The target is a winged helix-turn-helix domain-containing protein from Pseudomonadota.

Target sequence: MRKVTIKAESLRAAGERFKRTWKTGQAEGEFITFENGDLMLQTLTRKRWELINTLMNRGAMGVRELARSVNRDPKNVHTDIAALKEIGLVTDIEGRVTVPYDEIDYIVARPKRTAVNA

Starting nanobody, numbered sequentially along the chain: EVQLVESGGGLVQPGGSLRLSCTASGMTYKILGMGWYRQAPGNQRELAATIESDGTTNYADSVKGRFTISRDKNTVYLQMNSLKPEDTAVYYCHLWAQPRPGIYLEYWGQGTQVTVSS

The predicted pose of the binder on its target:
Amino acid sequence: MRKVTIKAESLRAAGERFKRTWKTGQAEGEFITFENGDLMLQTLTRKRWELINTLMNRGAMGVRELARSVNRDPKNVHTDIAALKEIGLVTDIEGRVTVPYDEIDYIVARPKRTAVNA
Amino acid sequence: EVQLVESGGGLVQPGGSLRLSCTASGMTYKILGMGWYRQAPGNQRELAATIESDGTTNYADSVKGRFTISRDKNTVYLQMNSLKPEDTAVYYCHLWAQPRPGIYLEYWGQGTQVTVSS
């Protein structure tokens, strides 16, 4: 079972988590990290999630077949797939695209409140 | 589109040397760190050596004084001297990088076998 965690966190926080694996000798998992939640939502749109879900449910397929499956223009699906490949949520194996993870943890966490009275 | 191309593995006698290399291609923004992990049969993957973008290095205790990590632009090297049978493992190139501003990803090579045996 392969899992990826998608989250917003600062470069410092991501670096500290990464460097902990150097001290312990063990990875803490696989991550796709965005500097803020706005960038995360701009990148992982509703239409792109539909592609991810379709691939996870049906397995690897070509981009033209995927476009038919979601009833979308192949050019737009190709653009979305390219963006998903760039961040590692989709990979291309011999002309077929797939999601290489069995589970995706998509984390939206409340910022820790400072001492501010309401 | 980030690709890690590893080379330099092979069979060597105890006391011998090998030099691993790994080149990252397709990078479009920033490399934050590179390194080598290894996994012997039946064991968890463990750190061997890392080098950060500022030149800071880190080594597992088991390889200190025998292994030297270095980096020239997008290529990381692992010079392995005084090799022992317990160094037998698959060695994985590891890259921590930004494909775009604000996105942080880890990339792994396919691994190269190092075998230290008479």
């Amino acid at each position: 079972m392969r899992k990826v965690t998608i989250k917003a966190e600062s470069l410092r926080a991501a670096g500290e988590r990464f460097k902990r694996t150097w001290k312990t000798g063990q990875a803490e998992g696989e991550f796709i990290t965005f500097e803020n939640g706005d960038l995360m939502l701009q990148t992982l749109t509703r239409k792109r999630w539909e592609l991810i879900n379709t691939l996870m449910n049906r397995g690897a397929m070509g981009v033209r077949e995927l476009a038919r499956s979601v009833n979308r223009d192949p050019k737009n699906v190709h653009t979305d797939i390219a963006a998903l490949k760039e961040i590692g949520l989709v990979t291309d194996i011999e002309g077929r695209v797939t999601v290489p993870y069995d589970e995706i943890d998509y984390i939206v966490a409340r910022p820790k409140r400072t001492a501010v009275n309401a | 589109e980030v690709q890690l191309v590893e080379s330099g593995g092979g069979l060597v006698q105890p006391g011998g040397s090998l030099r691993l290399s790994c080149t990252a291609s397709g990078m479009t923004y920033k490399i934050l760190g590179m390194g080598w992990y290894r996994q012997a049969p039946g064991n968890q993957r463990e750190l061997a050596a890392t080098i950060e973008s500022d030149g800071t290095t880190n080594y597992a205790d088991s390889v200190k004084g025998r292994f030297t990590i270095s980096r020239d632009k997008n290529t990381v090297y692992l010079q392995m001297n005084s090799l022992k049978p317990e160094d037998t493992a698959v060695y994985y190139c590891h890259l921590w990088a930004q494909p775009r501003p604000g996105i942080y990803l880890e990339y792994w090579g396919q691994g190269t076998q190092v075998t230290v045996s008479s």

The structures are computed models, and the effect of each replacement is inferred from how a structure predictor rates the interface; nothing here is measured.

The mutant H94Y+W96M+G102V, with all three replacements in CDR3, comes out far behind the parent sequence in the prediction, and the parent is kept. In the parent, H94 packs on the target's F18, W96 covers L11, A14, G15 and F18, and G102 pairs backbone to backbone with E35. The mutant has no reliable modelled pose, so its contacts can't be read. Valine's added bulk at 102 may disturb the strand pairing, but the three replacements are not separated.

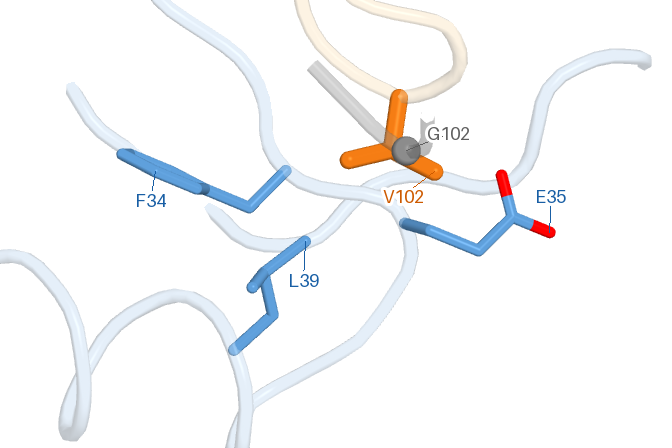
Close-up of G102V near target residues F34, E35 and L39, with the old side chain gray, the new one orange and the target blue. In every panel, a dashed line is a polar contact in that particular model; a bond that most other predictions lack is treated as absent in the text.

E52A+G102S+I103K is predicted to destabilize the complex strongly, and the parent sequence stays. E52, in CDR2, forms a salt bridge with the target's K19 and packs on W22; alanine can do neither in the same way. In CDR3, G102 pairs with E35, and I103 sits against F34 and I87. The mutant's pose is again too uncertain to interpret. One inference is that lysine's charge suits the greasy surroundings of 103 poorly, though any of the three could contribute.

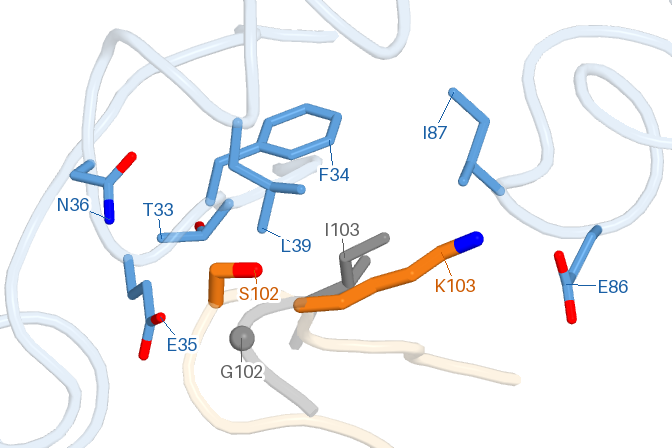
Close-up of I103K and G102S, with the mutant laid onto the earlier pose, near target residues T33, F34, E35, N36, L39, E86 and I87.

Y107N, a single replacement late in CDR3, is predicted to stabilize the complex by a large margin and becomes the new parent sequence. Y107 only grazes the target's E86, whereas N107 hydrogen-bonds to the side chains of E30 and Y101. H94 and W108 also gain packing on T21, while L47 lets go of W22. A plausible reason is that a compact, polar amide suits these polar partners better than a large ring.

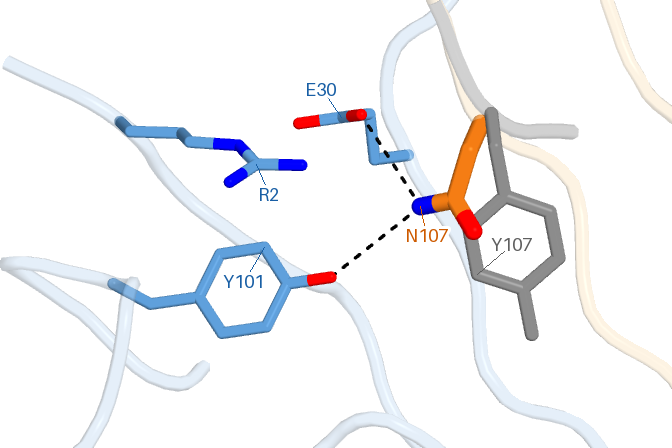
Close-up of Y107N, with the old binder laid onto the new pose, near target residues R2, E30 and Y101.

R100Y+Y104R+L105I, all in CDR3, comes out behind in the prediction and is not carried forward. Y100 packs on E86 and I87 but gives up arginine's salt bridge with E86. R104 keeps the packing on L11 and the backbone pairing with T33, and its side chain adds a salt bridge with E35 and a hydrogen bond to the backbone of E9. I105 still packs on I32. The contacts don't explain the drop, since the new polar ones look favorable.

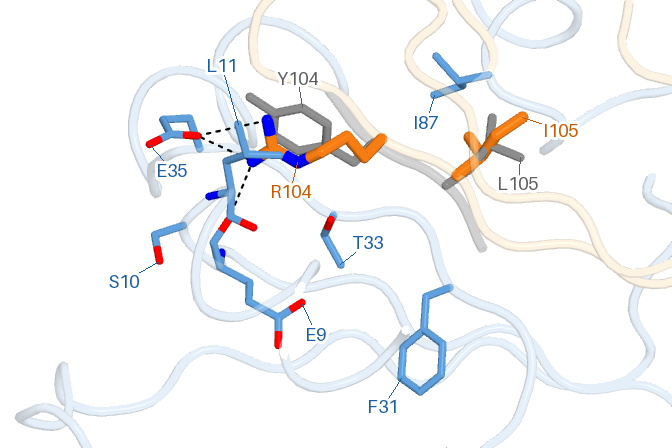
Close-up of Y104R and L105I near target residues E9, S10, L11, F31, T33, E35 and I87.

L32I+R100T+Y104V, one replacement in CDR1 and two in CDR3, is predicted to destabilize the complex, so the parent sequence remains. L32 has only a light touch on L11, which isoleucine loses. T100 drops the salt bridge and barely reaches E86. V104 keeps both the L11 packing and the T33 backbone pairing. Elsewhere, Y37 gains contacts with T21 and G25, and L105 with I87, while H94 and W108 lose T21 and W96 loses L11. Valine's smaller surface at 104 may be part of the cost, but the replacements are not separated.

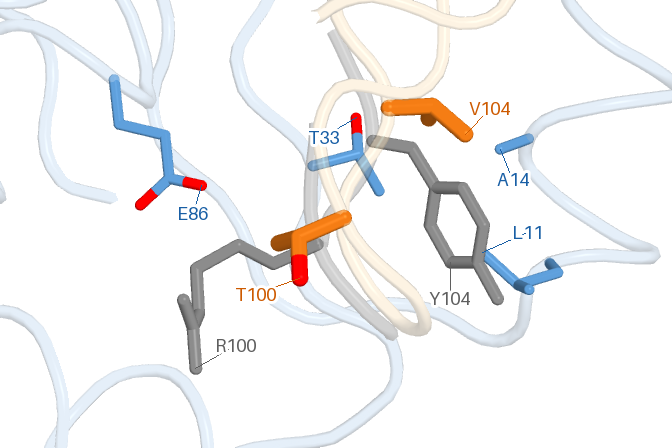
Close-up of Y104V and R100T near target residues L11, A14, T33 and E86.

P99L+Y104F+L105I, again all in CDR3, falls behind the parent sequence in the prediction and is dropped. L99 packs on I87 just as proline does, and F104 keeps both the L11 packing and the T33 backbone pairing. I105, however, only skims F31, I32 and I87, where leucine packs on I32. The side chain of W108 gains a hydrogen bond to the backbone of G29, but T50 and E52 lose W22 and H94 loses T21. The thinner nonpolar contact at 105 may contribute, without being shown to be the cause.

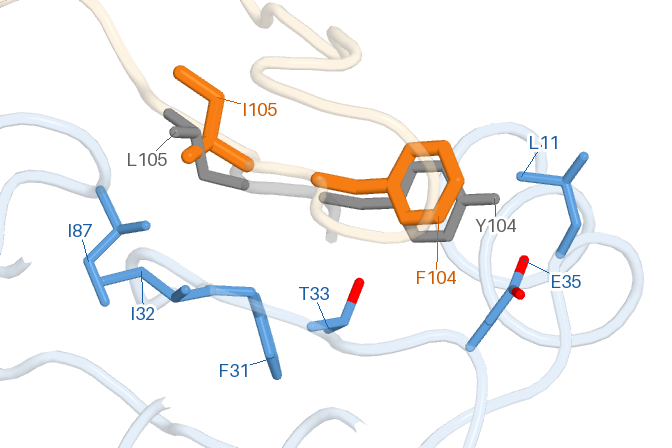
Close-up of Y104F and L105I near target residues L11, F31, I32, T33, E35 and I87.

T28I+G102L+I103D, spanning CDR1 and CDR3, comes out far behind in the prediction, leaving the parent sequence unchanged. T28 has no lasting contact with the target. G102 pairs with the backbone of E35, and I103 packs on F34, L39 and I87. No trustworthy pose emerges for the mutant. Aspartate's negative charge is likely a poor match for the mostly nonpolar site around 103, but leucine at 102 changes at the same time.

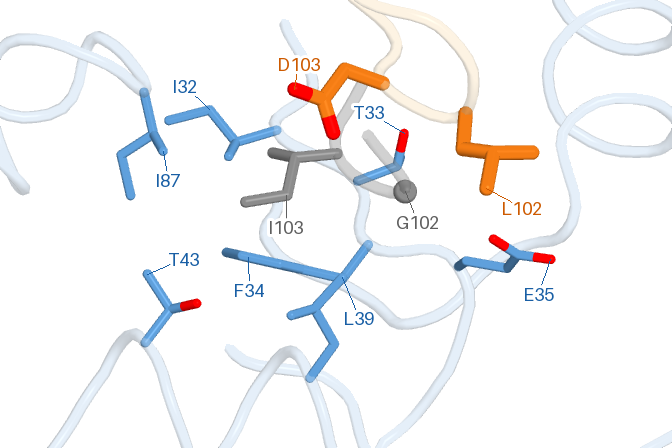
Close-up of G102L and I103D near target residues I32, T33, F34, E35, L39, T43 and I87.

N58D+H94Y, in CDR2 and CDR3, is predicted to destabilize the complex, and the parent sequence holds. D58 packs on W22, which N58 merely brushes. Y94 keeps F18 but loses the T21 packing that histidine has. L47 gains W22 while E52 loses it. These gains and losses roughly balance, so the contacts explain little of the result.

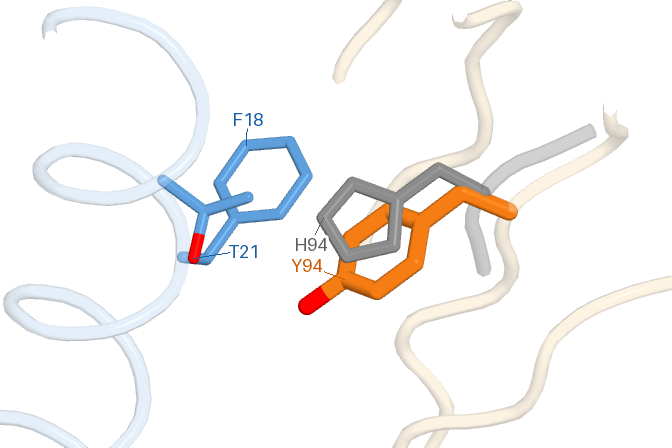
Close-up of H94Y near target residues F18 and T21.

P99V+E106F, both in CDR3, comes out ahead in the prediction and becomes the parent sequence. V99 preserves proline's packing on I87. E106 has a salt bridge with R17, packs on F18 and F31, and pairs backbone to backbone with F31; F106 keeps everything except the salt bridge. Y37 and R45 gain contacts with A27, while Y37 and E52 lose W22 and H94 loses T21. An aromatic ring probably suits F18 and F31 better than a charged chain does, although the gain belongs to the pair of replacements.

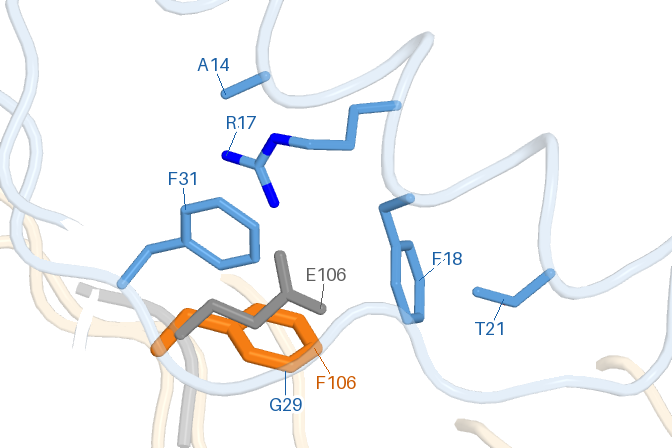
Close-up of E106F near target residues A14, R17, F18, T21, G29 and F31.

T50V, a single replacement in CDR2, leaves the predicted stability essentially unchanged, and the parent sequence is retained. T50 packs on F18; V50 does too and also reaches W22. Threonine and valine are close in size, which may be why the swap matters so little.

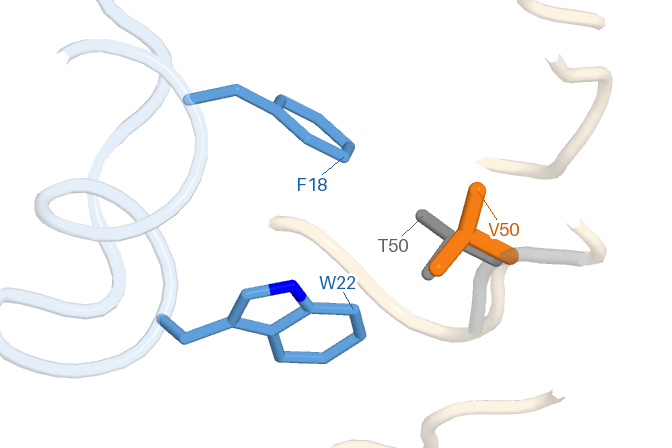
Close-up of T50V near target residues F18 and W22.

V99I+R100G, neighbors in CDR3, is predicted to destabilize the complex and is set aside. I99 packs on I87 as valine does. G100 has no lasting contact, so both the packing on E86 and the salt bridge with it disappear. Y37 gains a hydrogen bond to T21, T50 gains one to W22, and E52 packs on W22, yet these don't make up the difference. Glycine's extra backbone freedom may loosen the loop, but V99I is not ruled out.

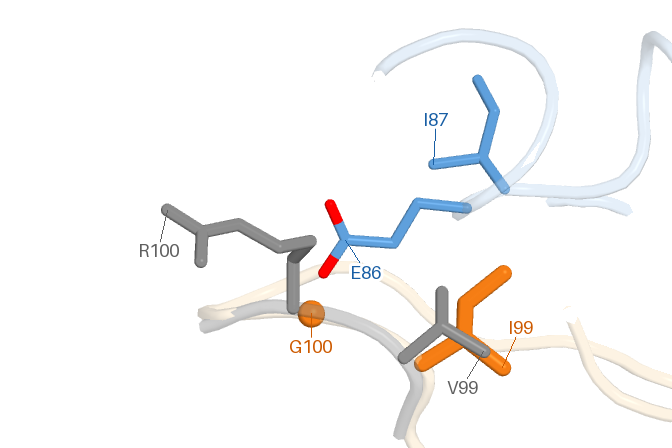
Close-up of V99I and R100G near target residues E86 and I87.

I103Y+Y104N, side by side in CDR3, comes out far behind the parent sequence in the prediction, which therefore stands. Y103 keeps F34, L39 and I87 and adds packing and a hydrogen bond to T43. N104 keeps the backbone pairing with T33 but loses the packing on L11. W96 and F106 pick up contacts with the helices, while L47, N107 and W108 lose theirs with W22, E30 and G29. Asparagine is small and polar, a weak substitute for tyrosine against L11, but the effect of Y103 can't be separated from it.

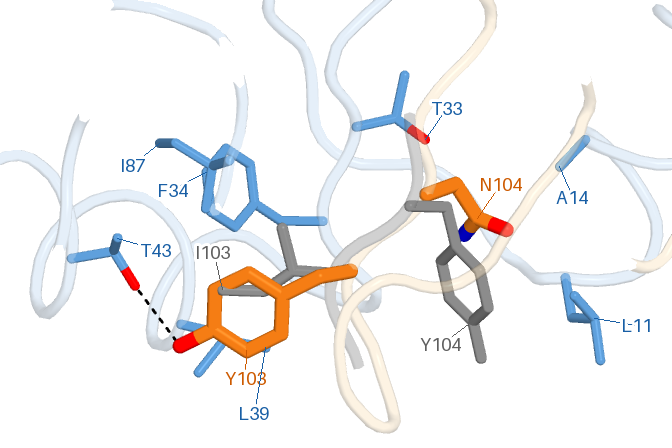
Close-up of I103Y and Y104N near target residues L11, A14, T33, F34, L39, T43 and I87.

W96F+V99R, both in CDR3, is predicted to destabilize the complex, and the parent sequence is kept. F96 packs on A14, G15 and F18, giving up tryptophan's contact with L11. V99 packs on I87, whereas the side chain of R99 hydrogen-bonds to the backbone of E86 instead. Contacts with T21 and W22 increase, but those with K85, E30 and G29 are lost. Arginine's charge probably suits the site beside I87 less well than valine does, though W96F may share the cost.

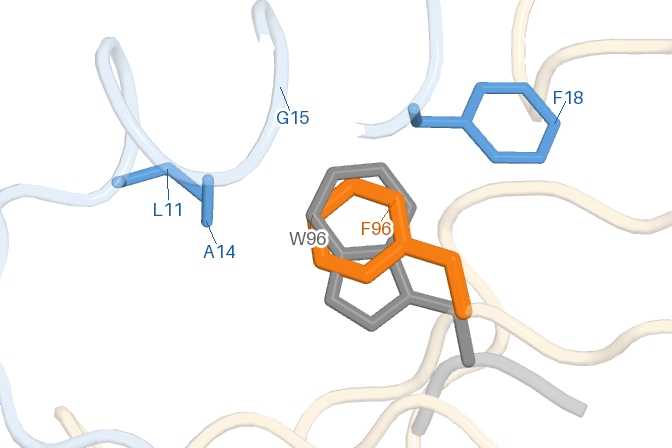
Close-up of W96F near target residues L11, A14, G15 and F18.

G33A+R100S+F106M, one replacement in CDR1 and two in CDR3, is predicted to stabilize the complex and becomes the parent sequence. A33 packs on F18, which G33 does not touch. S100 gives up the salt bridge with E86 and only grazes E86 and I87. M106 keeps F31, including the backbone pairing, and exchanges F18 for A14. Y37, L47 and E52 gain contacts with T21, G25 and F18, while W96 loses L11. The added nonpolar contact at 33 may help, but the improvement can't be assigned to one replacement.

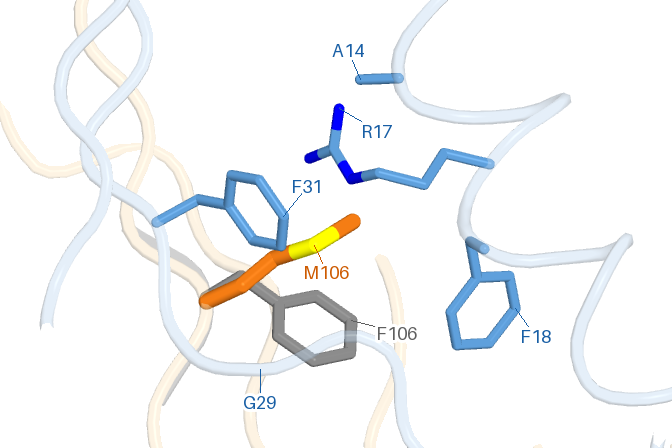
Close-up of F106M near target residues A14, R17, F18, G29 and F31.

E52D, a single replacement in CDR2, makes no appreciable difference in the prediction, and the parent sequence continues. E52 packs on F18 and W22; aspartate, one carbon shorter, has no lasting contact with the target. The loss evidently costs little in the model.

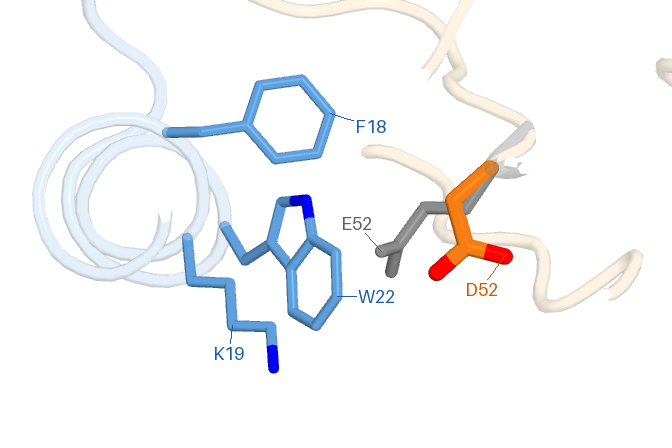
Close-up of E52D near target residues F18, K19 and W22.

S100H, in CDR3, is predicted to be about as stable as the parent sequence, which is retained. S100 barely reaches E86 and I87, while H100 packs on E86 and hydrogen-bonds to it. The contacts don't explain why these additions bring no predicted gain.

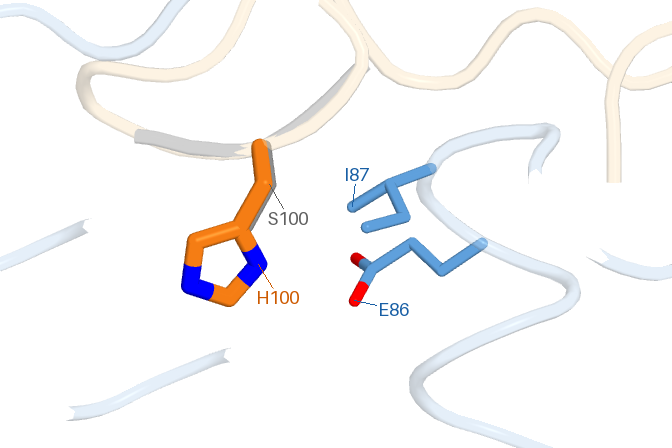
Close-up of S100H near target residues E86 and I87.

Y104T, a single CDR3 replacement, comes out behind in the prediction and is not adopted. T104 keeps the backbone pairing with T33 and adds a side-chain hydrogen bond to it, but no longer packs on L11. W96 regains L11, and W108 loses G29. The likely reason is that threonine lacks the broad aromatic surface that tyrosine lays against L11.

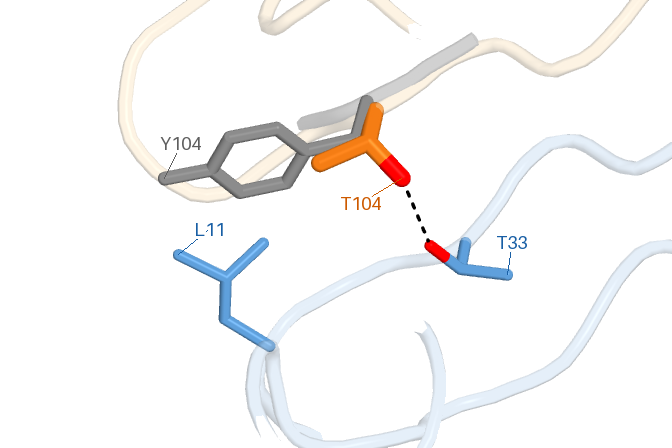
Close-up of Y104T near target residues L11 and T33.

G102E, also a single CDR3 replacement, is predicted to destabilize the complex severely, so the parent sequence stays. The backbone pairing with E35 survives, and the new side chain packs on E35. Y104 gains contacts with E35 too, and W96 with L11. More contacts accompany a much worse result, plausibly because two negative side chains are pressed together.

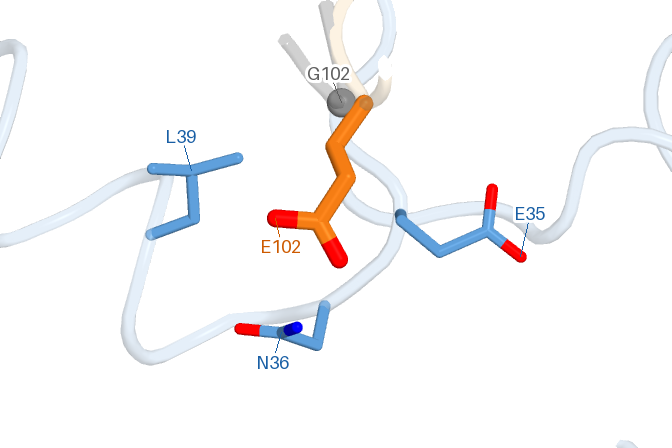
Close-up of G102E near target residues E35, N36 and L39.

S100R, which puts arginine back in CDR3, leaves the prediction about level with the parent sequence, and serine is kept. R100 packs on E86 and restores the salt bridge that S100 lacks. Opposite charges pair sensibly here, but in this context the pairing adds no predicted advantage.

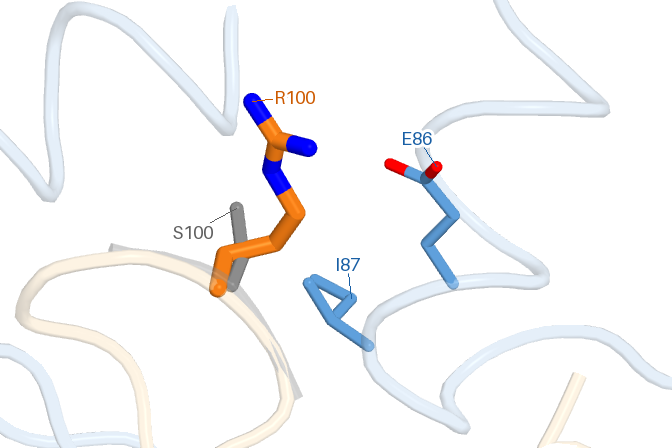
Close-up of S100R near target residues E86 and I87.

The best design overall is therefore the parent sequence that carries G33A, P99V, R100S, E106M and Y107N relative to the start, and it is predicted to be far more stable in complex than the starting nanobody.

Final sequence: EVQLVESGGGLVQPGGSLRLSCTASGMTYKILAMGWYRQAPGNQRELAATIESDGTTNYADSVKGRFTISRDKNTVYLQMNSLKPEDTAVYYCHLWAQVSPGIYLMNWGQGTQVTVSS

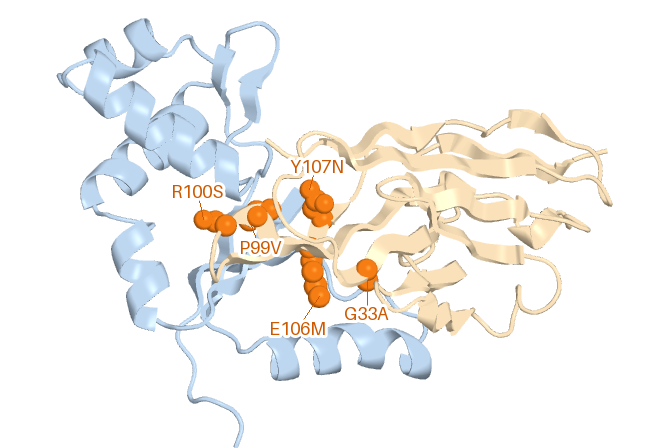
The whole final complex, with the target pale blue, the binder pale orange and the side chains that differ from the start shown as orange spheres.

For this target, the predictions favor a CDR3 that pairs with the strand from E30 to E35 and fills the nonpolar surface around it. Glycine belongs at 102: valine, serine, leucine and glutamate all fall far behind, although only glutamate is tested alone. Tyrosine is favored at 104, against L11; all five alternatives do worse, with threonine the isolated case. Isoleucine suits 103, among F34, L39, T43 and I87; lysine, aspartate and tyrosine do badly there, but always alongside other replacements.

Asparagine at 107 has the clearest support, as a single replacement with a large predicted gain, though in the final model it packs on E30 rather than hydrogen-bonding to it. Nonpolar side chains look better than glutamate at 106, beside F31, and valine serves at 99, beside I87; both lessons come from combined replacements. So does the more tentative advice to keep H94, W96 and L105.

Position 100 is more forgiving: serine, histidine and arginine are predicted to be equivalent in the final design, so a salt bridge with E86 is optional. T50V and E52D are neutral as well. What to avoid is any side chain at 102, a charge at 103, and the assumption that more contacts mean a better predicted complex.